Engineer: Which surface does the binder cover?

Analyst: A patch of strands and adjoining loops on a transcription factor zinc-finger domain-containing protein from the Nitrospinae/Tectomicrobia group.

Engineer: Here is the target: MTADERRLLCPTCGMMIPIPDGTRPGDMFECPNCAGIMLRLGEKNGEEVLLPVQMISCPSCGERIPIDEETPVGTAVRHDGVDYVLTKEFGAFALEAV

And the starting minibinder: SSFKERLLEIAKRTPNPKAFQILAGQLIQEGGGLEELPEEEREEFKRLLRENPEEAKEWFLERAES

How do they meet?

Analyst: The binder's second helix lies across target Ile37, Gln54 and Met55, and its second and third helices gather around target Phe90. All structures and binding effects here are computed and would need experimental confirmation.

Engineer: The first round makes Q21M and I22W, in the second helix. What happens?

Analyst: A large predicted loss. Binder Gln21 originally rests on target Phe90 and Gly91, and Ile22 on target Ile37 and Gln54. The variant has no reliable pose. Tryptophan may be too bulky, but the edits cannot be separated.

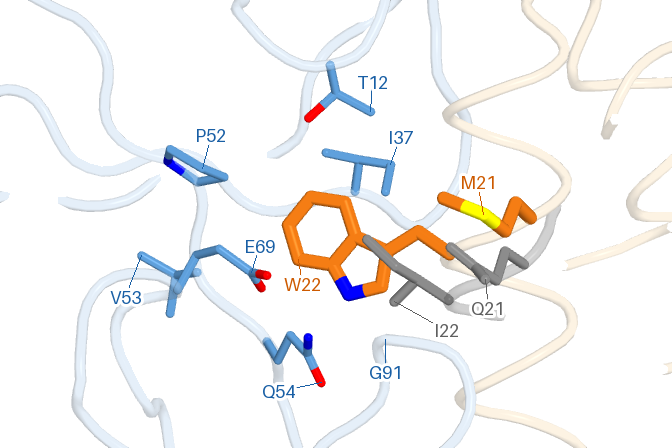
Q21M and I22W near target Ile37, Gln54 and Gly91, with old side chains gray, new ones orange and target residues blue. Here and below, any dashes link polar atoms that lie close in one sampled model; the discussion ignores those that don't recur across predictions.

Engineer: What about N16H, in the loop before that helix, with L49Y in the third?

Analyst: It is predicted to bind far worse. In the parent, Asn16 hydrogen-bonds to the target's Thr12 backbone and touches its Cys13, while Leu49 meets target Phe90. Both replacements are larger and may crowd these spots, though no dependable pose emerges.

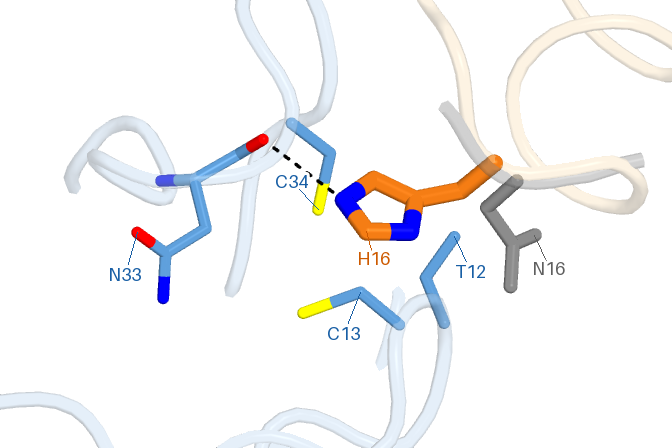
N16H beside target Thr12, Cys13 and Cys34.

Engineer: And Q21V with Q26W?

Analyst: The predicted effect is strongly negative, and the binder's placement is uncertain. Its Gln26 normally hydrogen-bonds to the backbone of target Met55, which a rigid indole may fail to do. Valine also shortens the reach toward target Phe90.

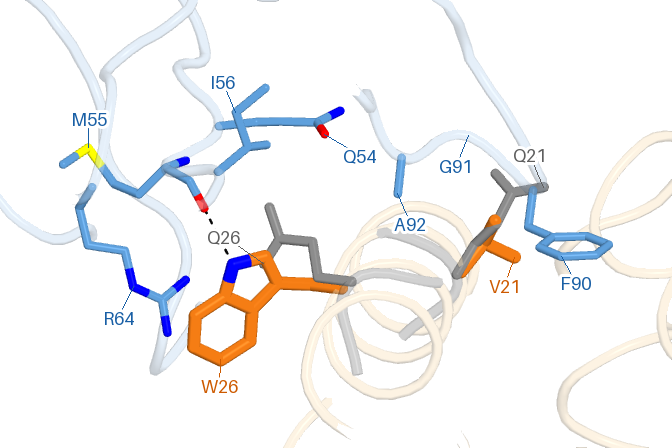
Q21V and Q26W near target Met55, Phe90 and Gly91.

Engineer: How do Q21T and the third-helix edit K46I fare?

Analyst: Expect a weaker binder. Ile46 keeps lysine's contact with target Phe90, but the short Thr21 only grazes that ring. Binder Thr14 gains a hydrogen bond to the target's Ala35 backbone, while Gln26 loses its bond to target Met55.

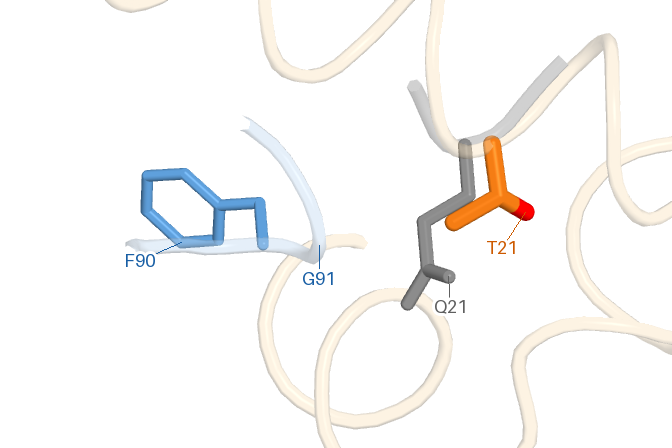
Q21T beside target Phe90 and Gly91.

Engineer: G25S and E30R, both in the second helix?

Analyst: Binding is predicted to be much worse, with no trustworthy pose. Binder Gly25 skims target Phe90 and Ala92, perhaps leaving no room for serine. Glu30 touches target Ser57, and arginine there might repel target Arg64.

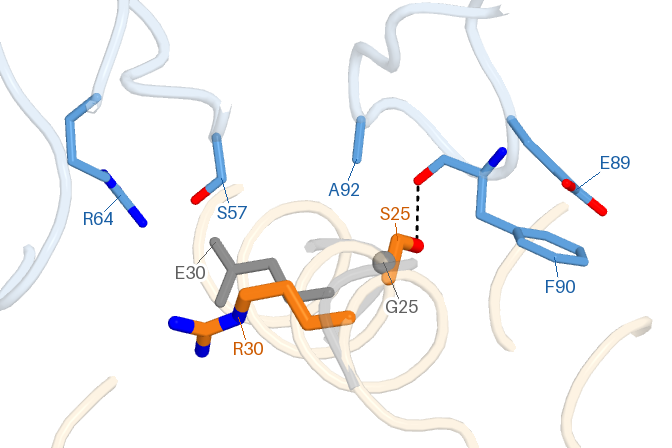
G25S and E30R near target Ser57, Arg64, Phe90 and Ala92.

Engineer: What do Q26F and E30S do?

Analyst: Predicted binding is essentially unchanged, so the parent stays. Phe26 trades the hydrogen bond to target Met55 for packing against target Gln54, Ile56 and Ala92, while Ser30 has no lasting contact. The new packing may offset what is lost.

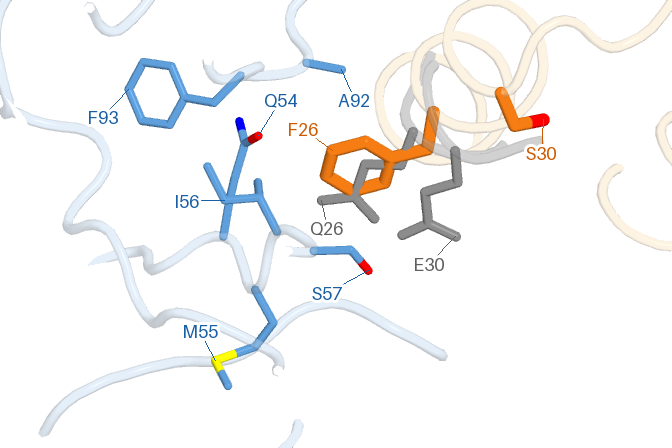
Q26F and E30S near target Gln54, Ile56, Ser57 and Ala92.

Engineer: Q26R together with Q29K?

Analyst: That is a predicted loss. Lys29 swaps glutamine's hydrogen bond to the target's Ala92 backbone for a salt bridge with target Glu89, and Glu30 gains a bond to the target's Ser57 backbone. Arg26 bonds to target Gln54 instead of Met55 but lies near target Arg64, and that repulsion may outweigh the gains.

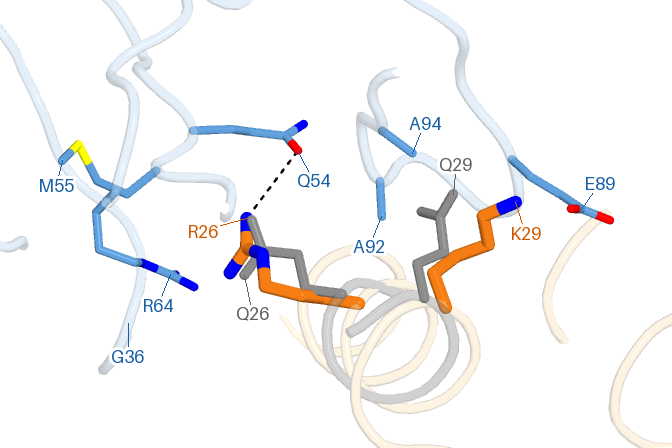
Q26R and Q29K near target Gln54, Arg64 and Glu89.

Engineer: And L23A with Q29R, on the same helix?

Analyst: This design is predicted to bind better and becomes the parent. Arg29 keeps the bond to target Ala92, hydrogen-bonds to target Thr87, lies against target Glu89 and Ala94, and forms a salt bridge with target Glu96. Ala23 gives up leucine's packing on target Gly36 and Ile37, and Asn16 leaves target Cys13. Arginine's reach is a plausible cause, though neither edit appears alone.

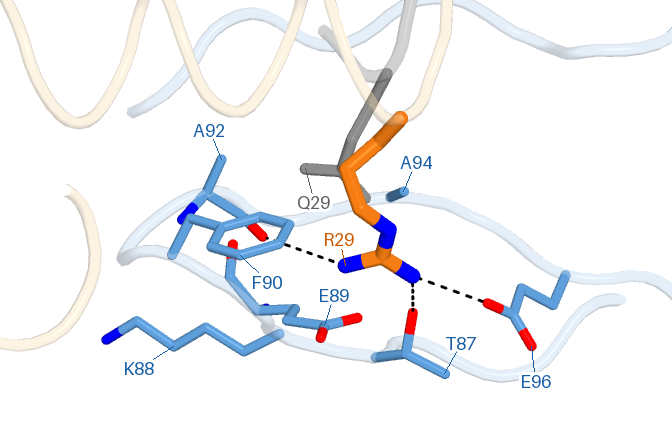
Q29R beside target Thr87, Glu89, Ala92 and Glu96.

Engineer: From that parent, Q21K and I22N?

Analyst: The predicted effect is sharply negative, leaving no credible pose. Lysine brings a charge to the spot beside target Phe90, and asparagine replaces the greasy side chain against target Gln54. Either could be costly to bury.

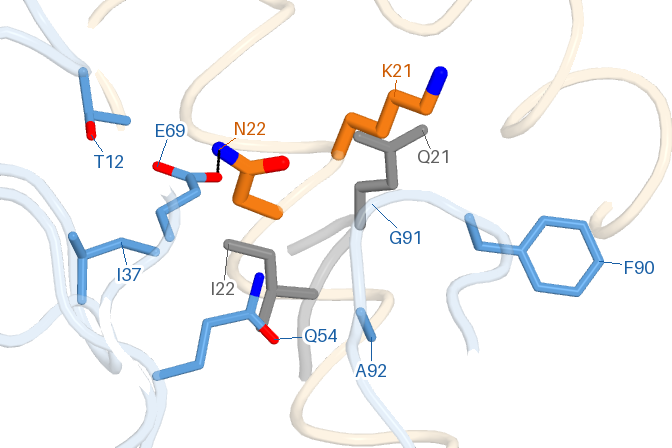
Q21K and I22N near target Gln54, Phe90 and Gly91.

Engineer: How about Q26Y and E30I?

Analyst: It is expected to be a weaker binder. Tyr26 leaves target Met55 to lean on target Ile56 and hydrogen-bond with target Ser57. In this parent Glu30 bonds to that serine's backbone and pairs with target Arg64, whereas Ile30 holds nothing steadily. Tyrosine apparently cannot make up the difference.

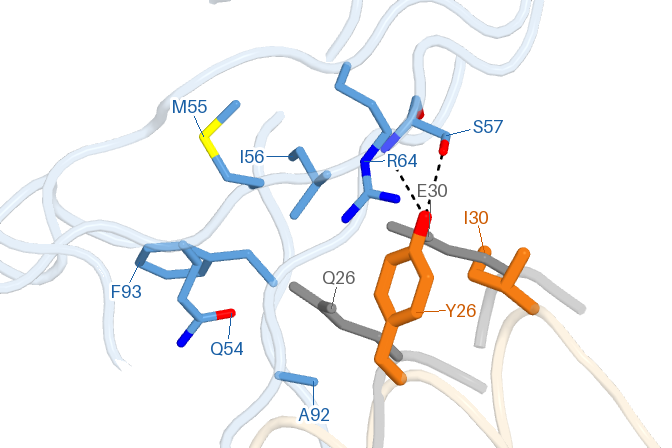
Q26Y and E30I near target Ile56, Ser57 and Arg64.

Engineer: A19L, early in the second helix, with R29K?

Analyst: A steep predicted loss, without a reliable pose. Binder Ala19 sits against target Ile37, where leucine may not fit. Lysine is also unlikely to reproduce arginine's network with target Thr87, Ala92 and Glu96.

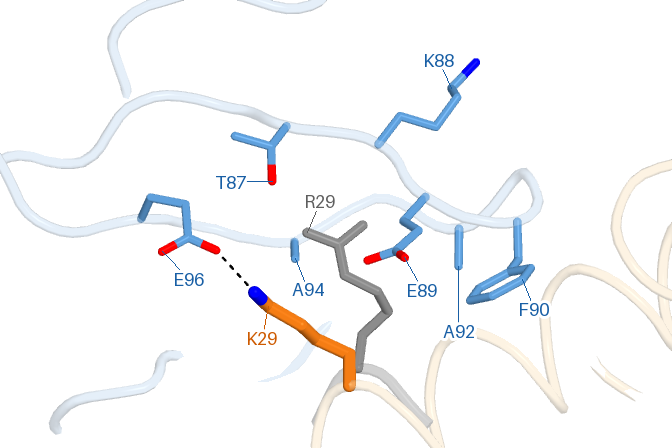
R29K beside target Thr87, Glu89, Ala92 and Glu96.

Engineer: What about the loop edit P15R with R29L?

Analyst: A predicted gain, and both edits carry forward. Pro15 only brushes target Cys34 and Ala35, while Arg15 rests on Ala35 and makes a backbone-to-backbone hydrogen bond with Cys34. Unlike proline, it has a backbone NH to offer. Leu29 abandons the polar network and nestles against target Glu89, Phe90 and Ala92, so charge seems dispensable there. The credit cannot be divided.

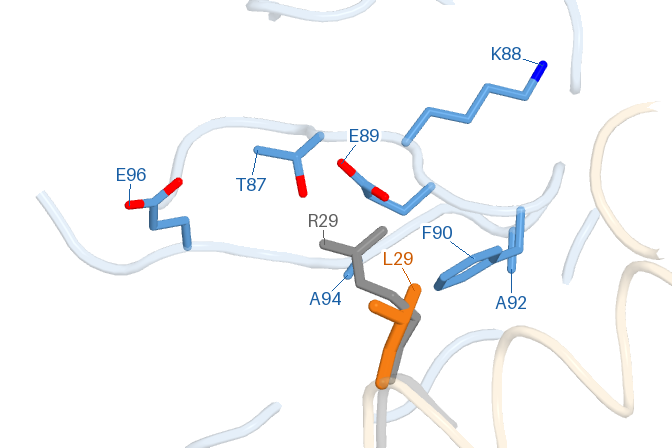
R29L beside target Glu89, Phe90 and Ala92.

Engineer: Building on that, I28F and E30L?

Analyst: It is predicted to bind much worse. Phe28 touches target Phe90 as isoleucine does, but Leu30 forfeits the salt bridge to target Arg64. Binder Leu29 also loses Phe90, and Arg15 its bond to target Cys34, suggesting that the binder shifts.

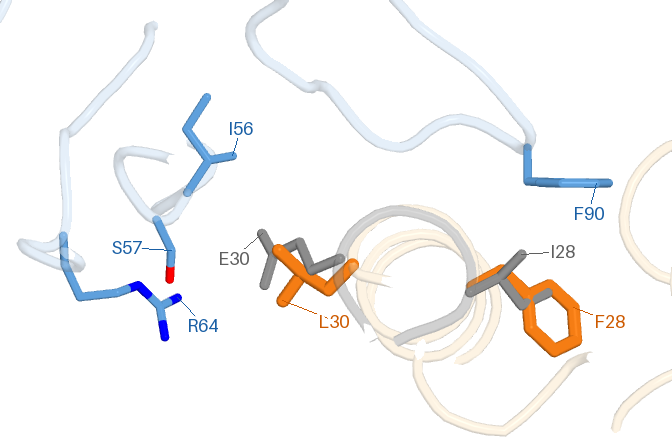
I28F and E30L near target Arg64 and Phe90.

Engineer: Q21N with I28V?

Analyst: The predicted effect is negative. Each side chain loses a carbon. Val28 still reaches target Phe90, but Asn21 scarcely meets it or Gly91, so length probably matters. Binder Lys18 also loses its salt bridge to target Glu69.

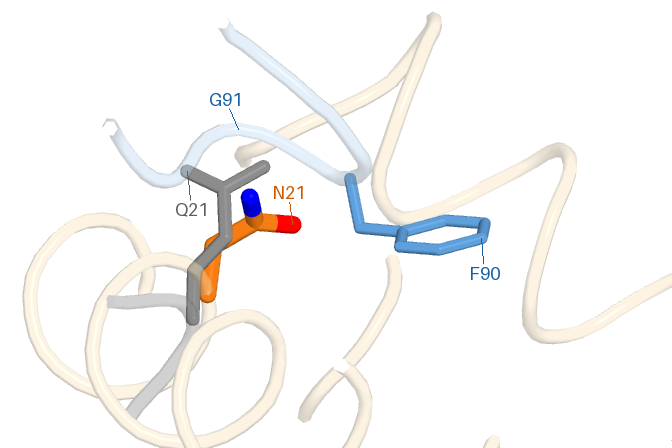
Q21N beside target Phe90 and Gly91.

Engineer: And Q21F with K46N?

Analyst: Expect a far weaker binder, with no convincing pose. Both original side chains lie against target Phe90. Phenylalanine may crowd that ring, and asparagine may fall short of it.

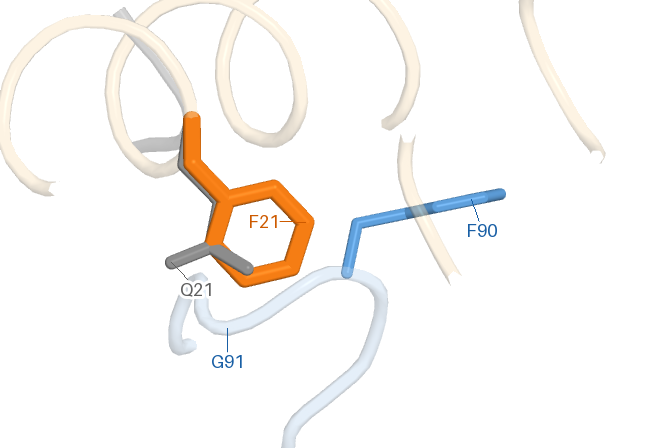
Q21F beside target Phe90 and Gly91.

Engineer: Q21I paired with Q26R?

Analyst: A large predicted loss. Ile21 hardly reaches target Phe90. Arg26 exchanges target Met55 for hydrogen bonds to target Gln54 and the Phe93 backbone, plus packing on Ile56. Binder Arg15 and Asn16 lose contacts with target Cys34, and Ala19 with Gly36. Asn16 returns to target Thr12 and Cys13, and binder Arg13 to Ala35, apparently without compensating.

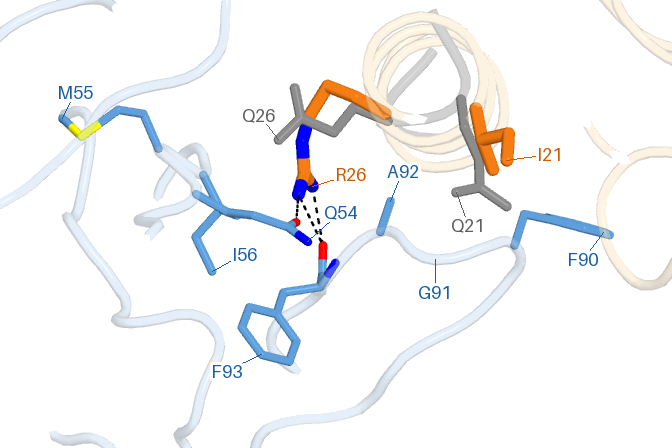
Q21I and Q26R near target Gln54, Ile56, Phe90 and Phe93.

Engineer: What about A19S with R50L in the third helix?

Analyst: This one is predicted to bind far worse. Ser19 keeps target Ile37 but loses Gly36. Leu50 stays on target Phe90 but cannot form arginine's salt bridge with target Glu89. Binder Arg15 picks up target Asn33, yet it and Asn16 lose contacts with Cys34, and Leu29 slips off Phe90. A hydroxyl in a nonpolar spot or the missing charge could be responsible.

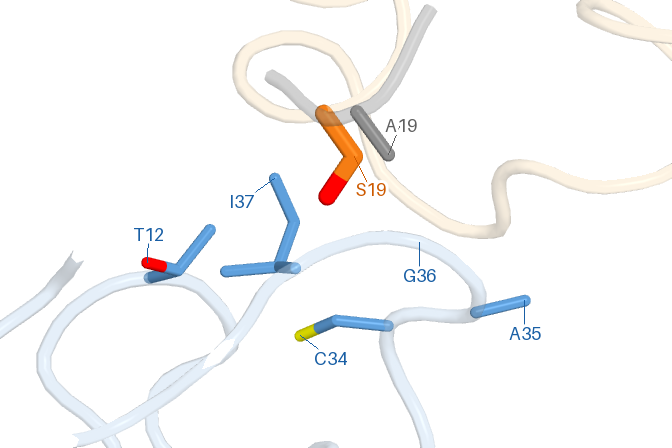
A19S beside target Gly36 and Ile37.

Engineer: Which design comes out best overall?

Analyst: The one carrying P15R, L23A and Q29L, predicted to bind far better than the start, with a confidently modelled interface: SSFKERLLEIAKRTRNPKAFQIAAGQLILEGGGLEELPEEEREEFKRLLRENPEEAKEWFLERAES

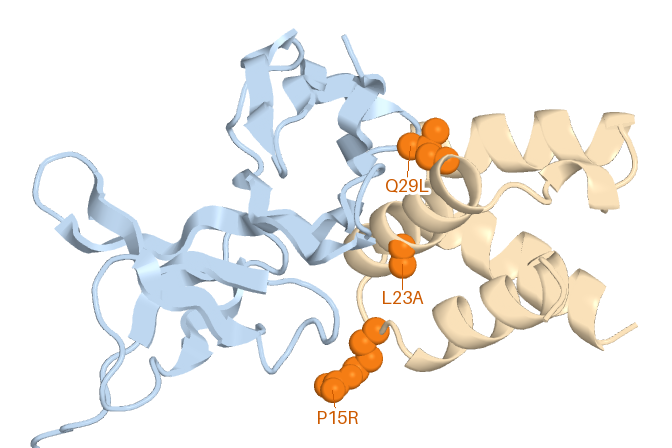
The final complex, with the target pale blue, the binder pale orange and side chains differing from the start as orange spheres.

Engineer: So what does this target want from a binder?

Analyst: The predictions favor surrounding target Phe90 with binder Gln21, Ile28, Leu29, Lys46, Leu49 and Arg50, using aliphatic groups and the stems of long polar side chains. Position 29 also accommodates arginine reaching toward target Glu96.

They favor backbone hydrogen bonds from binder positions 15 and 16 to target Cys34, a small nonpolar Ala19 against target Gly36 and Ile37, Ile22 on target Gln54, and Gln26 bonded to the target's Met55 backbone. Complementary charges complete the interface: binder Lys18 with target Glu69, Glu30 with target Arg64, and Arg50 with target Glu89.

They disfavor replacing Gln21, since every variant doing so fares worse, as well as positive charge near target Arg64 and extra bulk at binder positions 19, 22 and 25. Because all edits come in pairs, each single-position preference remains an inference.